Q: What surface of the target, a prephenate dehydrogenase from Alteromonadaceae, does this nanobody cover? These are the starting sequences.

Target: MNQVIDSLKQNLQLLYRKALDADARLDQLSAQGKGKFQQIFPAHAGFGTDNTRFSPYVAEVAEQVLQIEQAIDTPEPELIADTVKKMELLFSTLANFSASLKS

Binder: QVQLQESGGGLVQAGGSLRLSCAASGTIVSINIMGWYRQAPGKEREFVATILWDGSTDYADSVKGRFTISRDNAKNTVYLQMNSLKPEDTAVYYCAVFEIKKNGRVYWGQGTQVTVSS

A: It covers a helical face formed by two stretches of the target, one near the start of the chain and one past its middle. Residues are numbered sequentially along each chain, not by an antibody scheme. Every structure and outcome here is computed, and none is measured. Each variant is compared with the incumbent, the best design so far.

Q: Would Leu52→His, in CDR2, be likely to compromise the binder's hold on the target?

A: Yes, the predicted hold is far weaker. Leu52 lies against the target's Lys9 and Gln13, while histidine keeps only Lys9. The binder's Thr50 and Trp53 also lose contacts, and new ones from CDR3 do not compensate. A polar ring probably fits poorly where an aliphatic side chain sat.

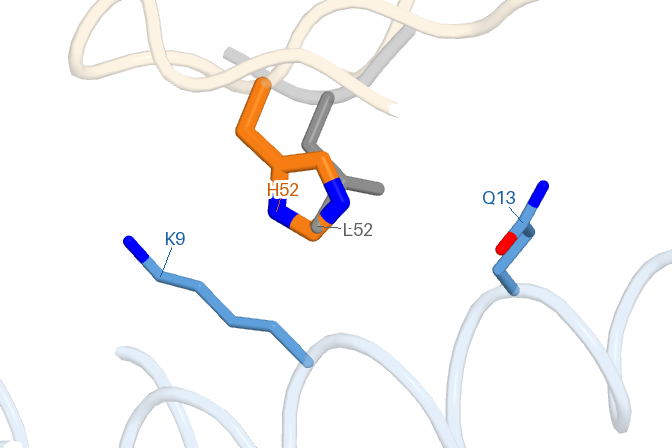
Leu52→His beside the target's Lys9 and Gln13, with the old side chain gray, the new one orange and target residues blue. Each close-up shows one of several predicted models, with close polar atoms joined by dashes; only those that persist from model to model count as bonds in the text.

Q: Is Lys101→Arg, in CDR3, predicted to be favourable or unfavourable for binding?

A: Neither; it looks neutral. Lysine only grazes the target's Glu63 and Leu66, whereas arginine forms a salt bridge with Glu63. An exposed charge pair may gain little over contact with water, and the starting design stays the incumbent.

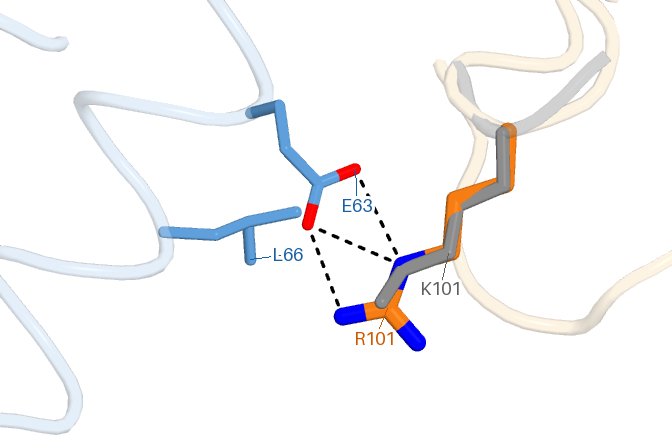
Lys101→Arg with the target's Glu63 and Leu66.

Q: In predicted binding, is Ile31→Thr, in CDR1, an improvement or a regression?

A: An improvement, and it becomes the incumbent. Isoleucine rests on the target's Leu66, while threonine has no lasting contact. Elsewhere, the binder's Asn103 leaves the target's Pro56, but framework Tyr37 now meets the target's Tyr16 and hydrogen-bonds to it. The smaller residue may let the binder settle differently, making the benefit indirect.

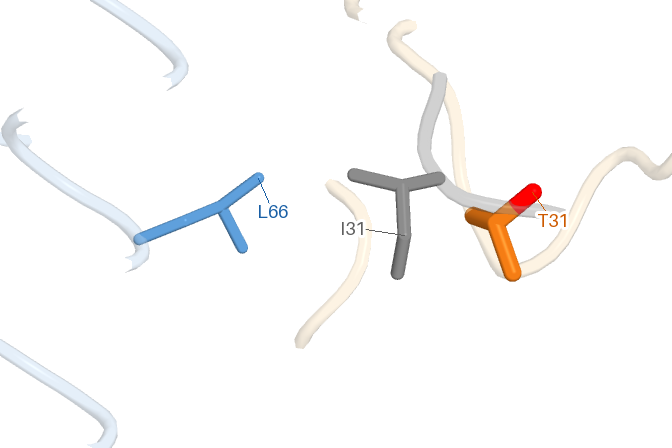
Ile31→Thr with the target's Leu66.

Q: Is the binder expected to bind better with Tyr59→His, in CDR2?

A: No, about the same. Tyrosine just brushes the target's Arg17, and histidine makes no steady contact. There seems to be little to lose here, and Tyr59 stays.

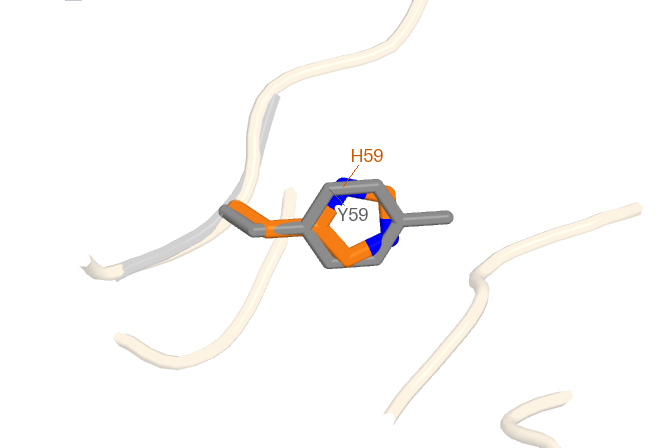
Tyr59→His, with no target residue close enough to be drawn.

Q: Would Trp53→Met, in CDR2, be likely to loosen the hold?

A: Yes, it is predicted to loosen. Tryptophan nestles against the target's Leu12, Val65 and Leu66 and hydrogen-bonds to Glu69. Methionine merely skims Leu66. It is hydrophobic too, but lacks the broad ring and the hydrogen-bond donor that this patch appears to reward.

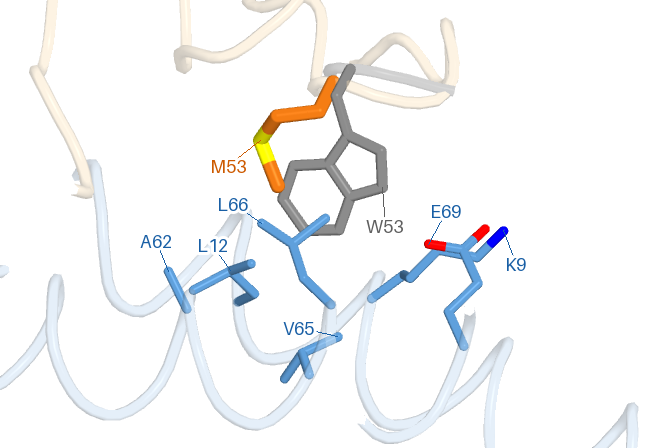
Trp53→Met among the target's Lys9, Leu12, Ala62, Val65, Leu66 and Glu69.

Q: Does Asp58→Tyr, in CDR2, come out favourable or unfavourable for binding?

A: Favourable in the prediction, so it joins Thr31 in the incumbent. Aspartate contacts the target's Gln13, with a hydrogen bond involving backbone. Tyrosine gives up that bond but lies against both Gln10 and Gln13, while the binder's Leu52 slips off Gln13. The ring probably gives the glutamines a broader surface to rest on.

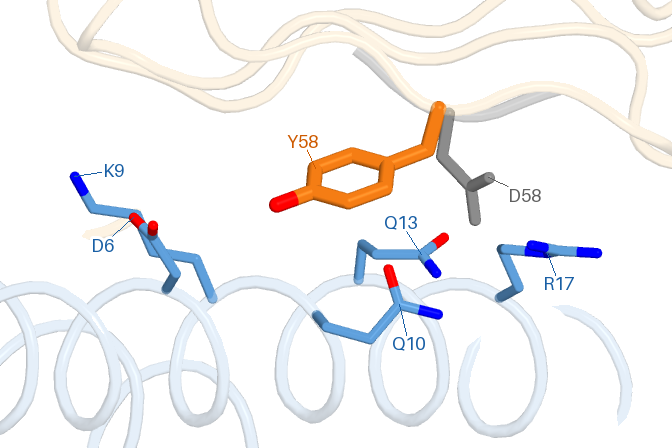
Asp58→Tyr with the target's Asp6, Lys9, Gln10, Gln13 and Arg17.

Q: Is the Gly35→Phe variant, changed in CDR1, a predicted improvement or a regression?

A: A large regression. Glycine scarcely reaches the target's Tyr16, while phenylalanine presses on Tyr16 and Leu20. The binder's Thr50 and Leu52 also gain contact with Tyr16, but Tyr37 loses both its packing and its hydrogen bond there. The added ring seems to crowd a space that Tyr16 needs.

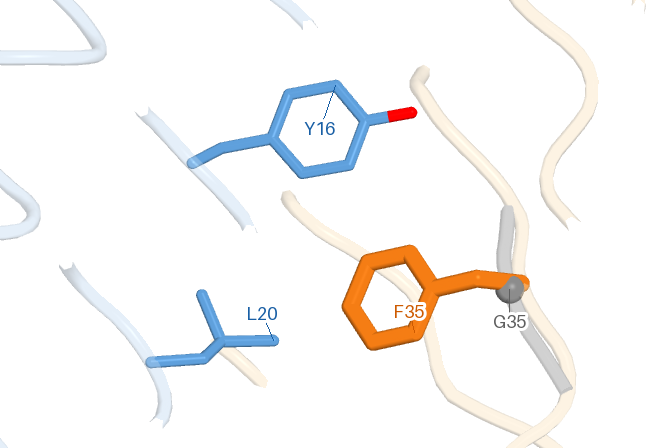
Gly35→Phe with the target's Tyr16 and Leu20.

Q: Does the modelled binder bind better with Asn103→Glu, in CDR3?

A: No, about the same. Both side chains only skirt the target's Ser55, Pro56 and Ala59. None of these offers the new charge a partner, and the change is not kept.

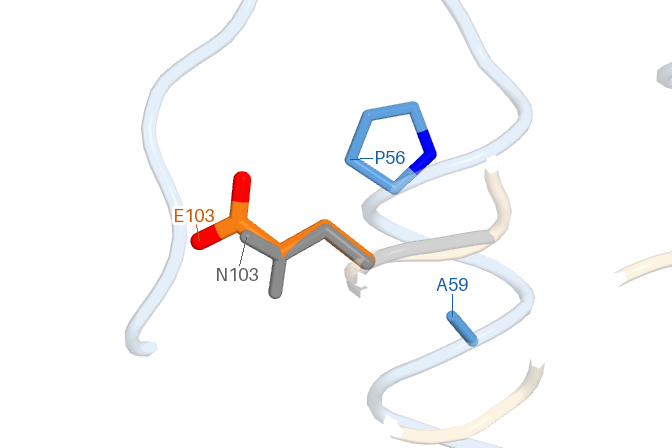
Asn103→Glu with the target's Pro56 and Ala59.

Q: Would Tyr58→Ile be expected to compromise the hold?

A: Yes, it likely would. Isoleucine keeps the target's Gln13 but loses Gln10, and renewed contacts to Gln13 from the binder's Thr50 and Leu52 do not make up the difference. Tyrosine outperforms both aspartate and isoleucine, which suggests that its reach and flat ring matter more than hydrophobicity alone.

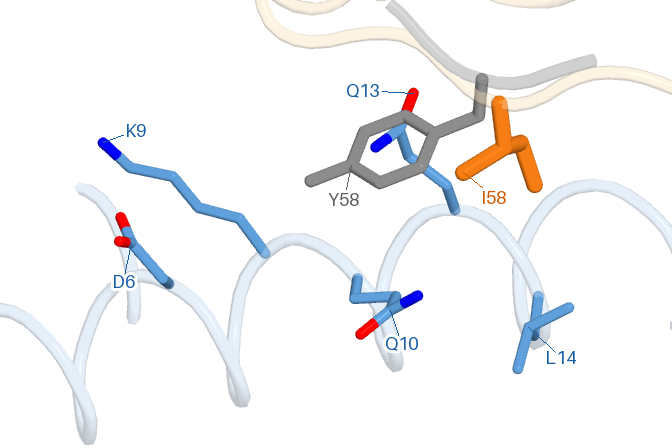
Tyr58→Ile with the target's Asp6, Lys9, Gln10, Gln13 and Leu14.

Q: Is Thr50→Gln, in CDR2, favourable or unfavourable for computed binding?

A: Unfavourable. In the incumbent, threonine sits just within reach of the target's Gln13 and Tyr16. Glutamine leans fully on Gln13, but the binder's Tyr37 loses its hydrogen bond and packing with Tyr16. The longer side chain may disturb the fit around that ring.

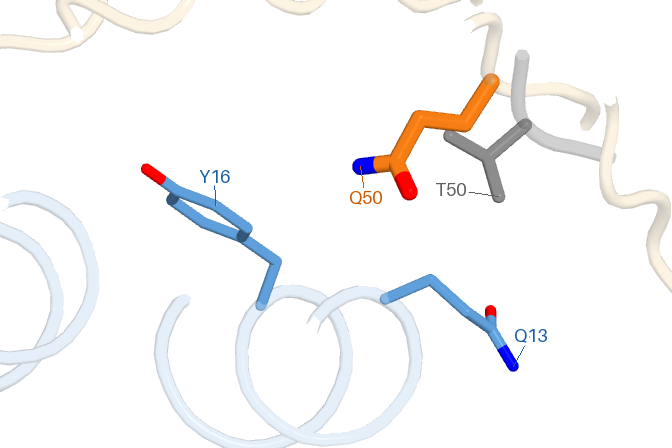
Thr50→Gln with the target's Gln13 and Tyr16.

Q: In terms of predicted binding, does Trp53→Asp improve on the incumbent or fall behind it?

A: It falls far behind. The variant has no reliably predicted placement, so its contacts cannot be read. Aspartate would remove the ring that covers the target's Leu12, Val65 and Leu66, and put a negative charge near Glu69. That plausibly explains why it costs more than methionine.

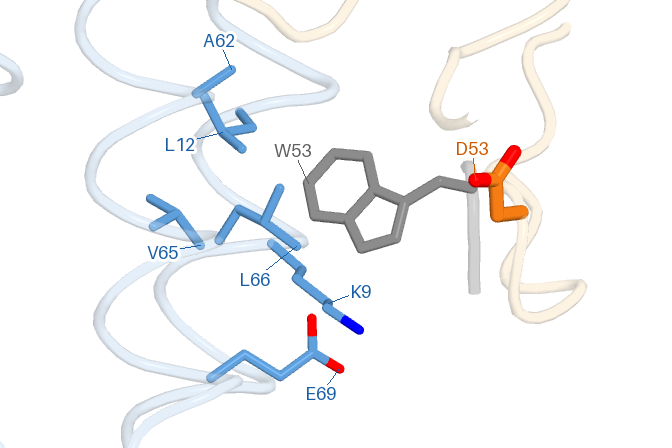
Trp53→Asp among the target's Lys9, Leu12, Ala62, Val65, Leu66 and Glu69.

Q: Is binding predicted to be better with Ile33→Thr, in CDR1?

A: No, far worse. Threonine still touches the target's Tyr16, as isoleucine does. However, the binder's Tyr37 loses its grip on Tyr16, and Ile100 comes away from the target's Leu66. Isoleucine's larger nonpolar surface probably supports the fit of the surrounding interface.

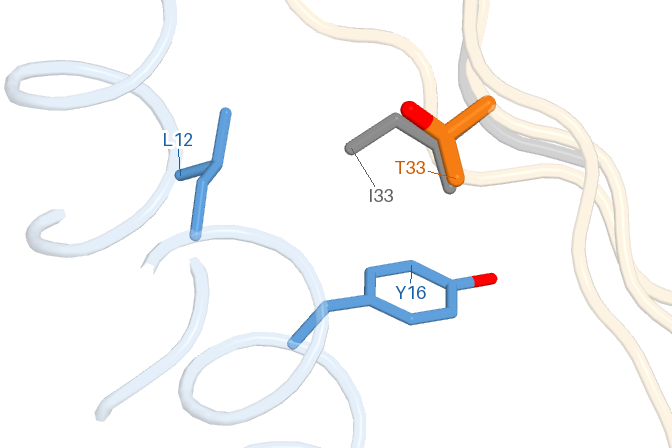
Ile33→Thr with the target's Leu12 and Tyr16.

Q: Would Val106→Leu, in CDR3, be likely to weaken the hold?

A: Unlikely; the predicted hold stays about the same. Either residue sits against the target's Leu20. The extra carbon seems to add nothing to that hydrophobic contact, so valine remains.

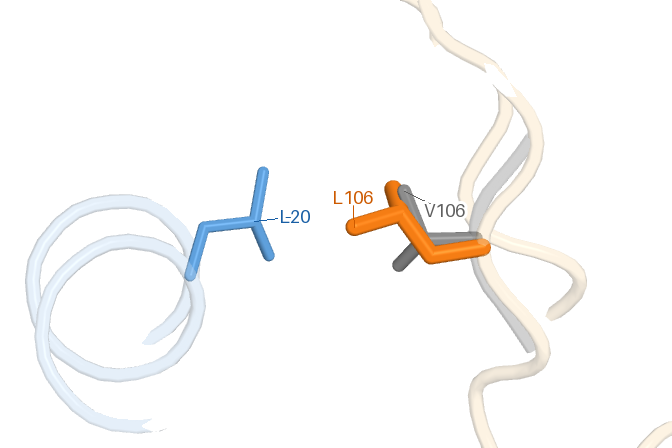
Val106→Leu with the target's Leu20.

Q: Is Ile33→Asp expected to be favourable or unfavourable for binding?

A: Strongly unfavourable. Isoleucine lies against the target's Tyr16, but with aspartate the complex cannot be modelled with confidence. Burying a charge beside that ring would be costly. Together with the threonine variant, this points to a need for a nonpolar side chain.

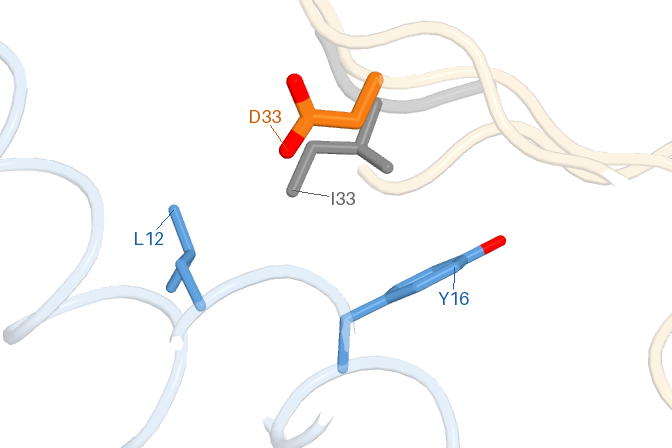
Ile33→Asp, laid onto the earlier design's pose, with the target's Leu12 and Tyr16.

Q: Is Gly104→His, in CDR3, an improvement or a regression in modelled binding?

A: A large regression. Glycine makes a backbone hydrogen bond with the target's Ser55. Histidine instead contacts Pro56, Ala59 and Glu60 and hydrogen-bonds to Glu63. Meanwhile the binder's Phe98 loses the target's Leu20, and Ile100 loses Glu63 and Leu66. Making room for a side chain seems to displace the loop's hydrophobic anchors.

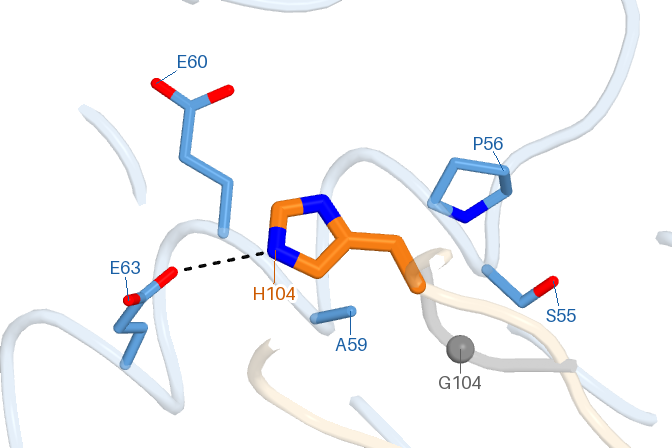
Gly104→His with the target's Ser55, Pro56, Ala59, Glu60 and Glu63.

Q: Should the binder be expected to bind better with Lys101→His?

A: No, about the same. Histidine makes fuller contact with the target's Glu63 than lysine does, but as with arginine, no benefit follows. The position appears tolerant, and lysine stays.

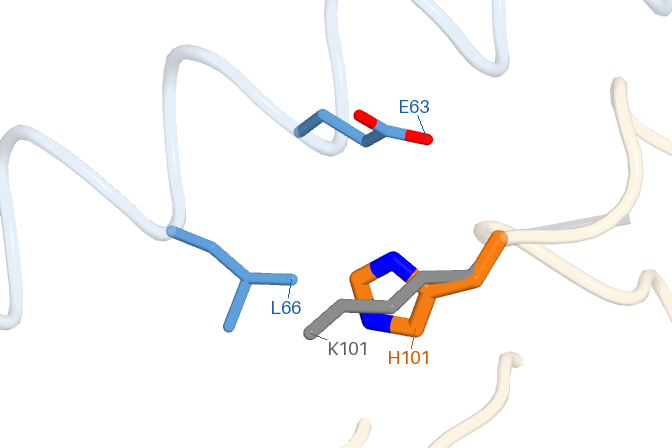
Lys101→His with the target's Glu63 and Leu66.

Q: Would Leu52→Ile be likely to compromise the hold?

A: Unlikely; it is predicted to stay much the same, and the incumbent stands. Both residues rest against the target's Lys9, presumably along its hydrocarbon stem. Unlike histidine, isoleucine preserves leucine's size and nonpolar character.

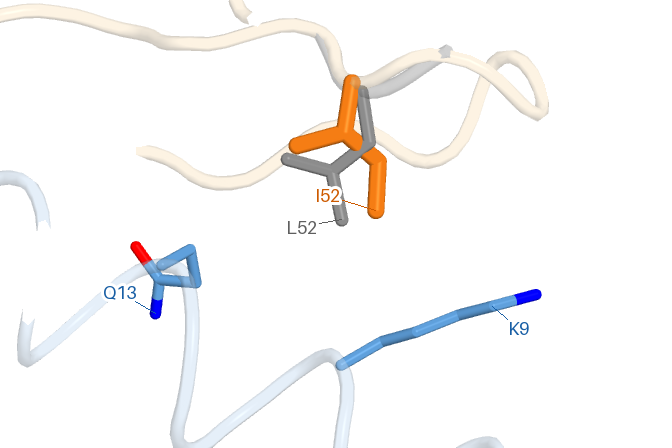
Leu52→Ile with the target's Lys9 and Gln13.

Q: Which design is best overall?

A: The one carrying Ile31→Thr and Asp58→Tyr. It is predicted to bind far better than the starting design, with a confidently modelled interface.

Final binder: QVQLQESGGGLVQAGGSLRLSCAASGTIVSTNIMGWYRQAPGKEREFVATILWDGSTYYADSVKGRFTISRDNAKNTVYLQMNSLKPEDTAVYYCAVFEIKKNGRVYWGQGTQVTVSS

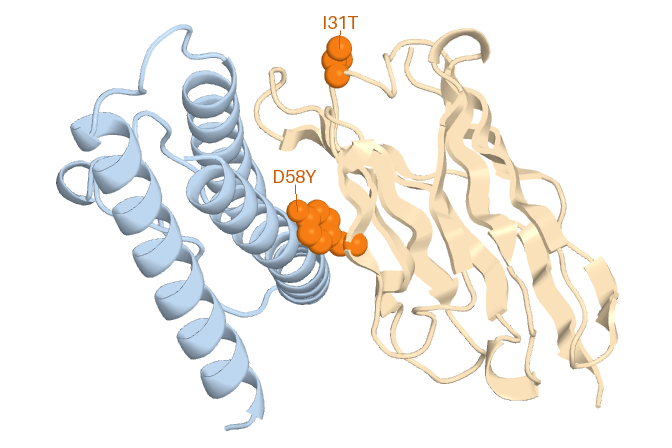
The whole final complex, with the target pale blue, the binder pale orange and the side chains that differ from the start as orange spheres.

Q: What does this target want from a binder?

A: The predictions favour a close, largely nonpolar fit around the target's Tyr16 and Leu20. On the binder, that means hydrophobic Ile33, Tyr37 with its hydrogen bond, and small residues at 35 and 50. Position 106 takes valine or leucine, and position 31 does better with threonine than isoleucine.

In CDR2, they favour tryptophan at 53 for the target's Leu12, Val65, Leu66 and Glu69, tyrosine at 58 for Gln10 and Gln13, and leucine or isoleucine at 52 for Lys9. In CDR3, glycine at 104 appears to keep Phe98 and Ile100 seated. Those two residues contact the target but are never varied, and the same goes for Tyr37, Phe47, Trp108 and Asp54, which forms a salt bridge with the target's Lys9.

The changes tried at binder positions 59, 101 and 103 make little predicted difference. The predictions disfavour polar or charged replacements at 33, histidine at 52, loss of the rings at 53 and 58, and added bulk at 35, 50 or 104, even when that bulk makes new contacts.